The target was a UPF0033 domain-containing protein from Actinomycetota, possibly a single domain of it: MTGPETLDCRGQRCPLPVIALARRLPELPVGAVLRVLADDPAAAVDIPAWCRMRGQEYVGAVTDGYDVRRLT

The starting binder was an antibody Fv: VH: QVQLQQSGPRLVRPSQTLSLTCAISGDSIKSDFALQSWIRQSPSRGLEWLGRTYYLFRWRNDYAVSVKSRITVNPDTSRNQFTLQLNSVTPEDTALYYCARWNFSEEGDPDYDSEYWGQGTLVTVSS VL: QSALTQPASVSGSPGQSITISCTGTSSDVSDDSYTNWYQQHPDKAPKVLLYEDKYRESGVSSRFSGSKSGNTASLTISGLQAEDQADYHCSSFDHFTSSVFGGGTKLTVL

A model of the two together, with the target as the first chain:
Amino acid sequence: MTGPETLDCRGQRCPLPVIALARRLPELPVGAVLRVLADDPAAAVDIPAWCRMRGQEYVGAVTDGYDVRRLT
Amino acid sequence: QVQLQQSGPRLVRPSQTLSLTCAISGDSIKSDFALQSWIRQSPSRGLEWLGRTYYLFRWRNDYAVSVKSRITVNPDTSRNQFTLQLNSVTPEDTALYYCARWNFSEEGDPDYDSEYWGQGTLVTVSS
Amino acid sequence: QSALTQPASVSGSPGQSITISCTGTSSDVSDDSYTNWYQQHPDKAPKVLLYEDKYRESGVSSRFSGSKSGNTASLTISGLQAEDQADYHCSSFDHFTSSVFGGGTKLTVL
């Protein structure tokens, strides 16, 4: 049993954090939370937008990143 | 299958604007996670990334710091093309200019990623 | 601030393995950045060989491999062949300031 999977995209400019999110989330079980660490300011807008477009849950911002839950 | 075809003048006078066009066939310029870039090459500086344009929820641009004040890269979705405009050129901007496109697959591992290059356009900046 | 350093030239005989280094500052080549490798024959556009440090582009021979340790990325060509004679460029993709290229390495096959 592990805590939330963490995907470290700090130091990467968009669109790379969104691409990494898109690739990793389907590998987790439905209902799992993925923590995306990112420091490009565009991620604060793009990660929630990606979640809305793909039908996933934007859980919220956390220290250094964003939590996303797989719904589908 | 994807091909990039460059066009534009090969001689530009100092202080003018260098303009090049890259036409994409075989895929849409507005594809998610497709990055359209301009790169130039000269003997004194090697390969130099200049900037890019791409669409992700909106059109985005990133430019190299060295040219940020002079460069514009514009998409044209109706013609499936993107352009380079480099203002106030000097002889130091003489180079072989390439357009390139990097595709990132959203649903696959990195083995589905690909990169395509145009044929190159030698641009001379001279009186 | 940031520049990628490659040796200006390397050489090897057919059948040997050679390694080309690409060293940057911690902001250019790190665990959090990606390095691409390109092969360029005379009068041709660069062709990507490896992306994201080690993934081979479709159709690229397994003789080409990549690795990264600290601030140094490496391209290794095993079983050197005459057609490998070319210029090789490294690049750092999605660095905070811009994408950057190394100065290039001319490989001569003796």
């Amino acid at each position: 049993m592990t805590g939330p999977e963490t995907l470290d995209c700090r130091g990467q400019r968009c669109p790379l954090p969104v691409i990494a999110l898109a690739r990793r989330l389907p590998e987790l079980p439905v209902g799992a939370v993925l923590r995306v660490l990112a420091d490009d300011p565009a991620a604060a807008v793009d990660i929630p937008a990606w979640c809305r477009m793909r039908g996933q849950e934007y859980v919220g911002a956390v220290t250094d990143g964003y939590d996303v839950r797989r719904l589908t | 299958q994807v091909q990039l075809q460059q066009s534009g003048p090969r001689l530009v006078r100092p202080s003018q604007t260098l303009s090049l066009t890259c036409a994409i066939s075989g895929d849409s310029i507005k594809s998610d996670f497709a990055l359209q870039s301009w790169i130039r090459q000269s003997p004194s500086r090697g390969l130099e990334w200049l900037g890019r344009t791409y669409y992700l929820f909106r059109w985005r641009n990133d430019y190299a710091v060295s040219v940020k004040s002079r460069i514009t890269v514009n998409p044209d979705t109706s013609r499936n093309q993107f352009t380079l405009q480099l203002n106030s050129v000097t002889p130091e901007d003489t180079a072989l200019y390439y357009c390139a496109r990097w595709n990132f697959s959203e649903e696959g591992d990195p083995d589905y990623d690909s990169e395509y290059w145009g044929q190159g356009t030698l641009v001379t900046v001279s009186s | 601030q940031s520049a990628l350093t490659q040796p200006a030239s390397v050489s090897g005989s057919p059948g040997q393995s050679i390694t080309i280094s690409c060293t940057g500052t911690s902001s250019d080549v790190s665990d959090d950045s990606y390095t691409n490798w390109y092969q360029q024959h005379p009068d041709k556009a660069p062709k990507v060989l490896l992306y994201e440090d080690k993934y081979r582009e479709s159709g690229v021979s397994s003789r080409f491999s990549g690795s990264k340790s600290g601030n140094t990325a490496s391209l290794t060509i095993s079983g050197l062949q005459a057609e490998d004679q070319a210029d090789y460029h490294c690049s750092s993709f999605d660095h905070f300031t811009s994408s950057v290229f190394g100065g290039g390495t001319k490989l001569t096959v003796l």

The site comprised a target loop from Arg10 to Pro15, a hydrophobic helical surface bearing Leu16, Val18 and Ile19 with Arg23 beside it, and another helix presenting Asp46, Ala49, Trp50, Met53 and Arg54. Binder residues are marked VH or VL and numbered sequentially along each chain; unmarked residues belong to the target.

Nothing was measured in the laboratory: all structures and effects on binding were computed. Each variant was built on the best design so far, called the template.

## VH F104I and VH S105Q

This pair of substitutions was predicted to be tolerated, and the template stayed as it was. VH Phe104 had rested against Leu16 and Ile19, whereas the smaller isoleucine kept only Ile19. VH Gln105 preserved the hydrogen bond to Arg23, probably because that bond used the binder's backbone, which glutamine supplies just as serine does.

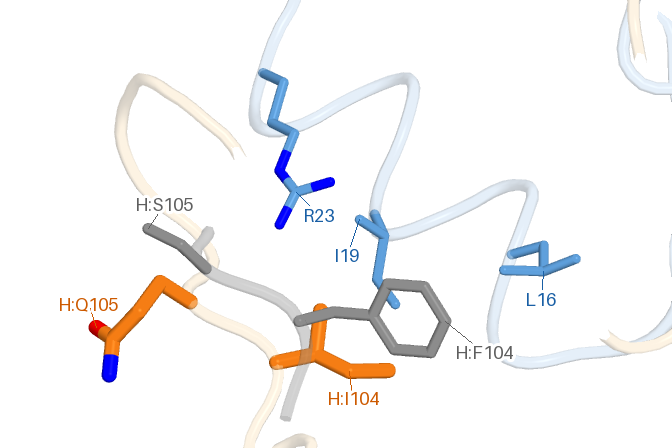
VH F104I and VH S105Q near Leu16, Ile19 and Arg23, with old side chains in gray, new ones in orange and target residues in blue. Here and below, any dashes link polar atoms that lie close in one sampled model; the description keeps to bonds found in a majority of the models.

## VH L56H and VH R60N

The variant came out behind in the prediction. VH Leu56 had lain against Pro15 and Val18, and VH Arg60 had formed a salt bridge with Asp46. The new complex could not be modelled reliably, so added polarity beside a hydrophobic patch and the loss of a positive charge were only possible causes.

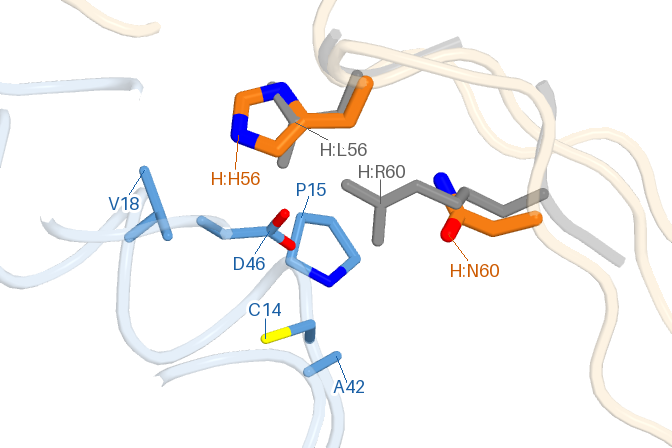
VH L56H and VH R60N with target Cys14, Pro15, Val18, Ala42 and Asp46.

## VH F57I and VL E52A

Together, these were expected to reduce affinity. VH Phe57 had spread across Asp46, Ala49, Trp50 and Met53, while VL Glu52 had paired with Arg23. Isoleucine lacks a broad aromatic face and alanine has no charge, so either might have hurt, but the variant's placement was too uncertain to show its contacts.

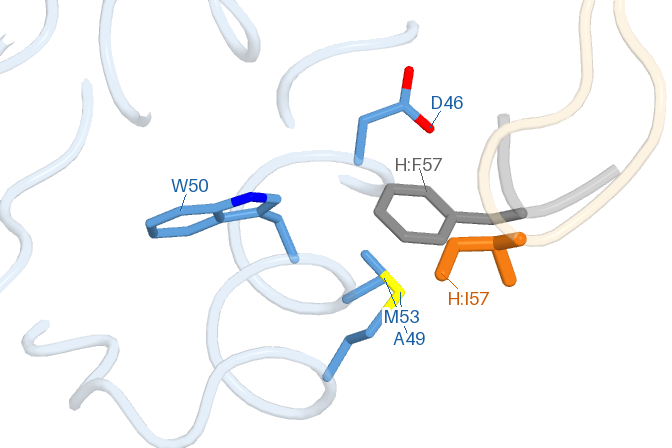
VH F57I with target Asp46, Ala49, Trp50 and Met53.

## VH D113L and VL D94S

Predicted binding was about the same, and neither substitution was kept. VH Leu113 gave up the aspartate's salt bridge to Arg23, and VL position 94 only grazed the target loop before and after. Elsewhere, VH Phe33 reached Ala22 and VL His95 gained a backbone hydrogen bond with Gly11. The salt bridge was perhaps dispensable, or offset by these gains.

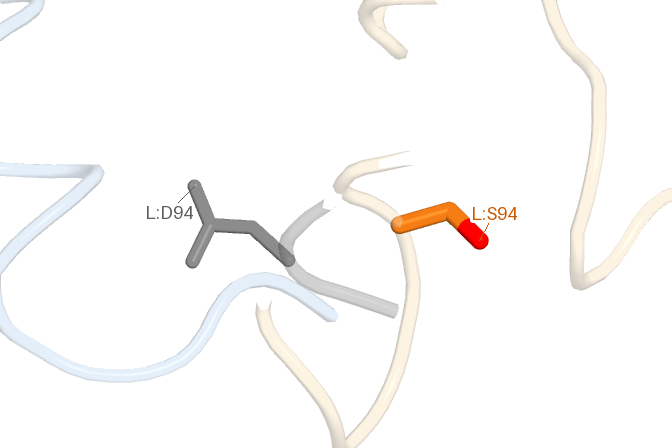
VL D94S, with the old binder overlaid on the new pose and no target residue near enough to draw.

## VH L35W and VL F93Y

This combination was predicted to be severely damaging. VH Leu35 had contacted Pro15, and VL Phe93 the neighbouring Leu16. No dependable structure emerged for the variant. The much larger tryptophan may have crowded Pro15, although the tyrosine's added hydroxyl could also have contributed.

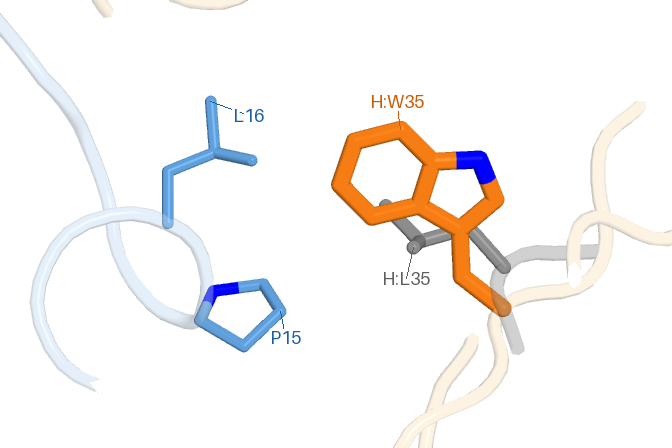
VH L35W with target Pro15 and Leu16.

## VH Y54F

VH Y54F was predicted to boost binding, and the variant became the template. The tyrosine had touched Pro15 and hydrogen-bonded to the Cys14 backbone; phenylalanine, lacking the hydroxyl, nestled against both residues. A buried hydroxyl must shed its water, and this one's hydrogen bond may not have repaid that cost.

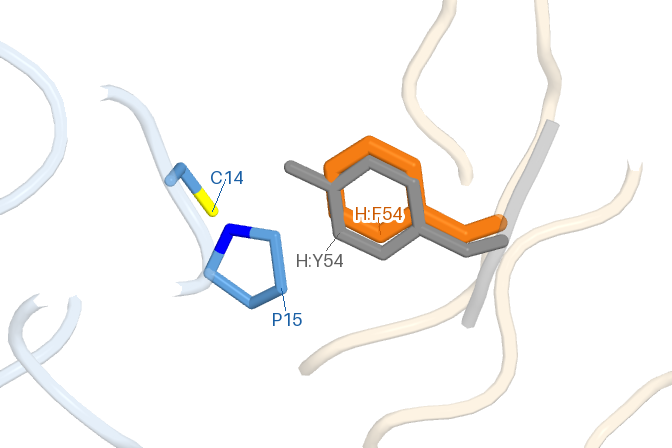
VH Y54F with target Cys14 and Pro15.

## VL D32N and VL H95S

The pair came out ahead in the prediction, and both were carried forward. VL Asp32 had merely brushed Gln12, and VL His95 had skimmed Gly11. Now VL Asn32 hydrogen-bonded to the Arg10 backbone and, through its own backbone, to Gln12, while the backbone of VL Ser95 bonded with Gly11 and Arg13. VH Glu106 also gained a hydrogen bond to Trp50. Small, neutral polar residues seemed to suit the loop's exposed backbone, though this variant could not separate their effects.

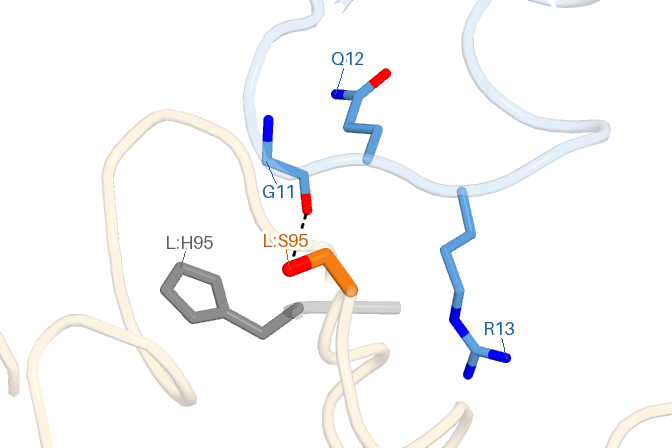
VL H95S with target Gly11, Gln12 and Arg13.

## VH R52W and VL S99T

This variant was expected to be a weaker binder. VH Arg52 had hydrogen-bonded to the Cys14 backbone despite lying near the similarly charged Arg13. Tryptophan found no lasting contact, although VH Phe104 picked up Pro15. VL position 99 had no stable contact in either form, making the bulky tryptophan the likelier cause.

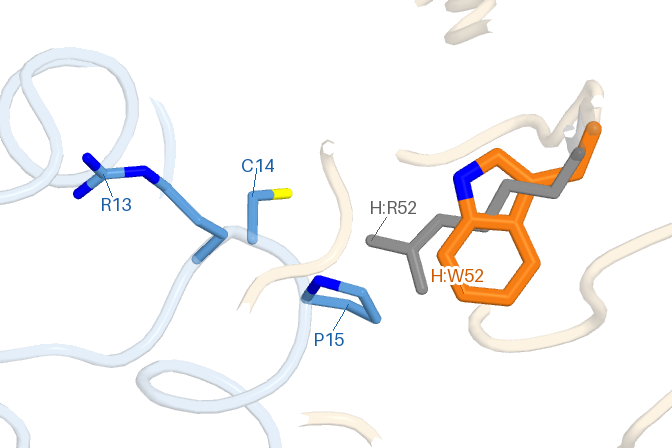
VH R52W with target Arg13, Cys14 and Pro15.

## VH G108E and VH D113S

The prediction put this variant level with the template, which was retained. VH Gly108 had only skirted Arg23; glutamate lay against Glu27, bringing negative charges together. VH Ser113 kept just a faint contact with Arg23 in place of the salt bridge, and VH Arg52 lost its bond to Cys14. The contacts did not explain why these changes cost so little.

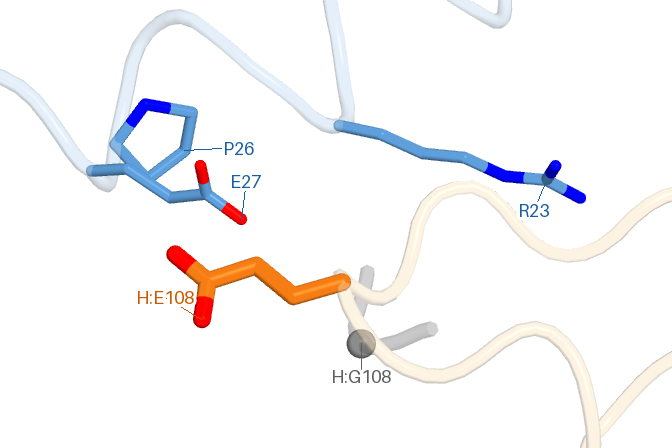
VH G108E with target Arg23, Pro26 and Glu27.

## VH F33E

On its own, VH F33E was predicted to diminish binding. The phenylalanine had covered Pro15, Val18 and Ile19, whereas glutamate made no persistent contact. A salt bridge from VH Arg58 to Asp46 and the bond from VH Glu106 to Trp50 also vanished. A carboxylate is costly to bury against nonpolar side chains, and losing the ring probably loosened the surrounding interface.

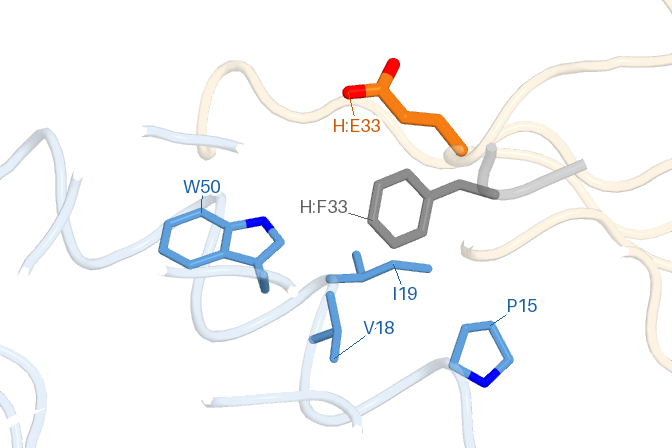
VH F33E with target Pro15, Val18, Ile19 and Trp50.

## VH S105T

VH S105T was expected to leave affinity about unchanged and was not adopted. Threonine kept the backbone hydrogen bond to Arg23, as serine and glutamine had, suggesting that the side chain mattered little here.

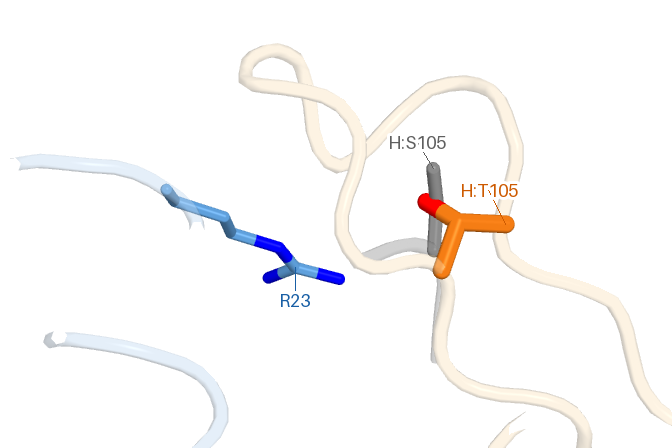
VH S105T with target Arg23.

## VL S95H

Restoring histidine was predicted to be tolerated, and the template kept VL Ser95. The serine's backbone bonds with Gly11 and Arg13 gave way to simple packing against Gly11. Since undoing this substitution made little difference, VL D32N probably accounted for most of the pair's earlier gain.

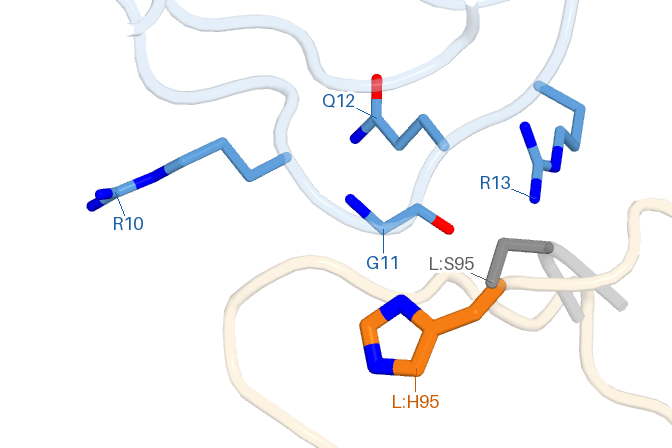
VL S95H with target Arg10, Gly11, Gln12 and Arg13.

## VH F104Y and VL S98V

These substitutions were expected to enhance affinity, and both entered the template. VH Tyr104 retained the phenylalanine's contacts with Leu16 and Ile19 and added Pro15. VL Val98 leaned on Arg13, which serine had scarcely reached. Nearby, VL Asp94 gained a backbone hydrogen bond with Arg13 and contact with Leu16, and VL Phe96 met Gly11. The longer aromatic side chain and the more hydrophobic valine may have improved the fit, but neither was tested alone.

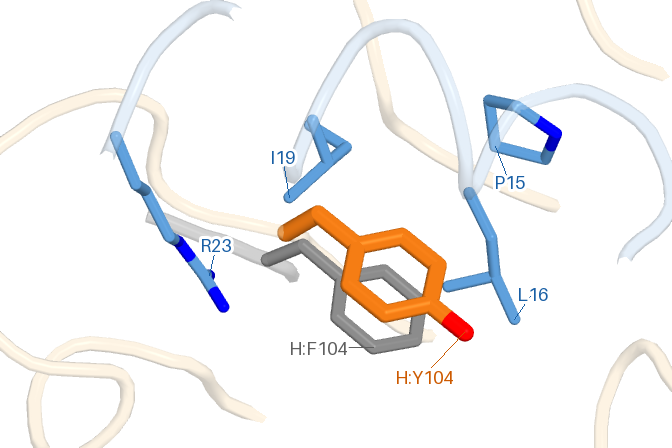
VH F104Y with target Pro15, Leu16, Ile19 and Arg23.

## VH G108A and VL D94S

The variant came out even in the prediction and was set aside. VH Ala108, like glycine, stayed at the fringe near Arg23. VL Ser94 lost the aspartate's hold on Arg13 and Leu16, and VL Phe96 left Gly11, but VL Ser95 regained its backbone bonds with Gly11 and Arg13. CDR-L3 apparently had alternative, comparable ways to meet the target loop.

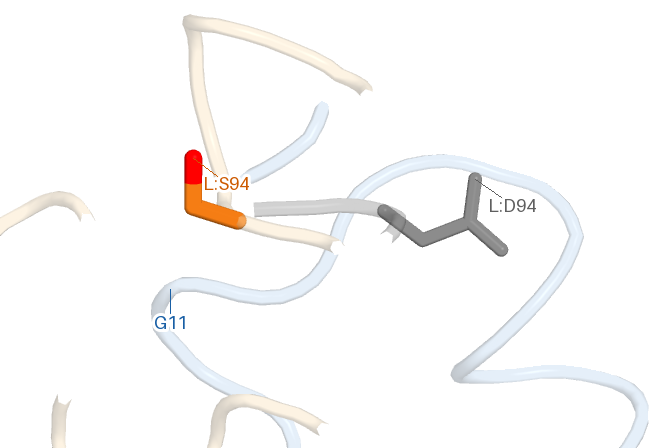
VL D94S with target Gly11, the old binder overlaid on the new pose.

## VH L35V and VL F93E

This pair was predicted to be tolerated, leaving the template in place. VH Val35 still contacted Pro15, and VL Glu93, like the phenylalanine in this template, hardly met Leu16. VH Phe33 gained Met53, while CDR-L3 contacts shifted from VL Asp94 and VL Phe96 to VL Ser95. Set beside the earlier tryptophan variant, this suggested that VH position 35 could shrink more easily than grow, although VL position 93 changed both times.

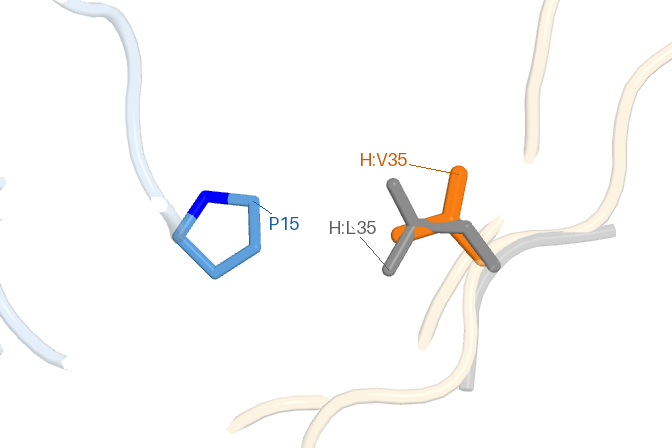
VH L35V with target Pro15.

## VH L56V and VL V98R

The combination was predicted to be damaging. VH Leu56 had by now only light contact with Cys14, Pro15 and Asp46, and valine settled against Cys14. VL Arg98 replaced the valine's packing on Arg13 with a nearby positive charge. Repulsion was a plausible cause, though both variants that replaced VH Leu56 fell behind, so that position could not be excused.

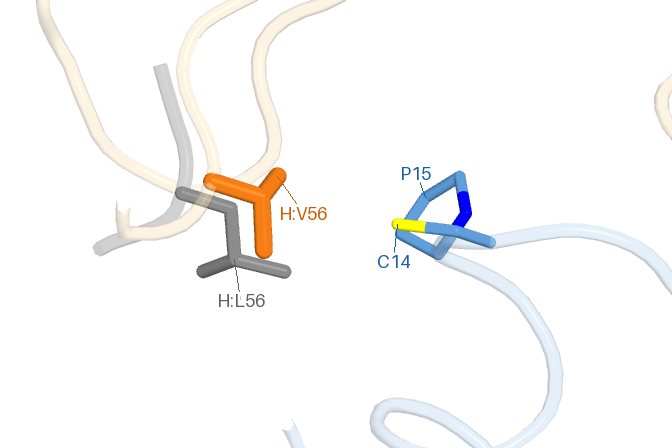
VH L56V with target Cys14 and Pro15.

## The final design

The best design combined VH Y54F and F104Y with VL D32N, H95S and S98V, and was expected to be a far stronger binder than the starting Fv: VH: QVQLQQSGPRLVRPSQTLSLTCAISGDSIKSDFALQSWIRQSPSRGLEWLGRTFYLFRWRNDYAVSVKSRITVNPDTSRNQFTLQLNSVTPEDTALYYCARWNYSEEGDPDYDSEYWGQGTLVTVSS VL: QSALTQPASVSGSPGQSITISCTGTSSDVSDNSYTNWYQQHPDKAPKVLLYEDKYRESGVSSRFSGSKSGNTASLTISGLQAEDQADYHCSSFDSFTVSVFGGGTKLTVL

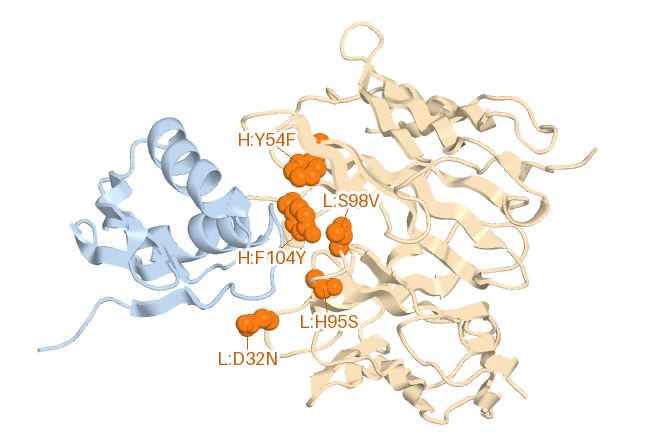
The final complex, with the target in pale blue, the binder in pale orange and side chains that differ from the start as orange spheres.

## What the predictions favored

In the confidently modelled final interface, aromatic rings at VH positions 33, 54 and 104 covered the hydrophobic patch running from Cys14 to Ile19, helped by a modest aliphatic side chain at VH 35. VH Phe57 lay across the helix around Trp50. At VH 54, the predictions preferred phenylalanine to tyrosine.

Along the loop from Arg10 to Arg13, they favored a neutral hydrogen-bonding residue at VL 32 and, in combination with VH Tyr104, a small hydrophobic one at VL 98. Complementary charges surrounded this core: VH Arg58 and VH Arg60 met Asp46, VH Asp62 met Arg13, VH Glu106 met Arg54, and VL Glu52 and VH Asp113 met Arg23. VH Asp113 appeared replaceable, as did the residues at VH 105 and 108 and VL 94 and 95.

The clearest thing to avoid was a negative charge at VH 33. Paired substitutions also cautioned, less directly, against tryptophan at VH 35 or 52, arginine at VL 98, and replacing VH Leu56, VH Phe57, VH Arg60 or VL Glu52. Overall, the predictions favored aromatic cover over the hydrophobic patch, hydrogen bonds to the loop's backbone and opposite charges at the rim.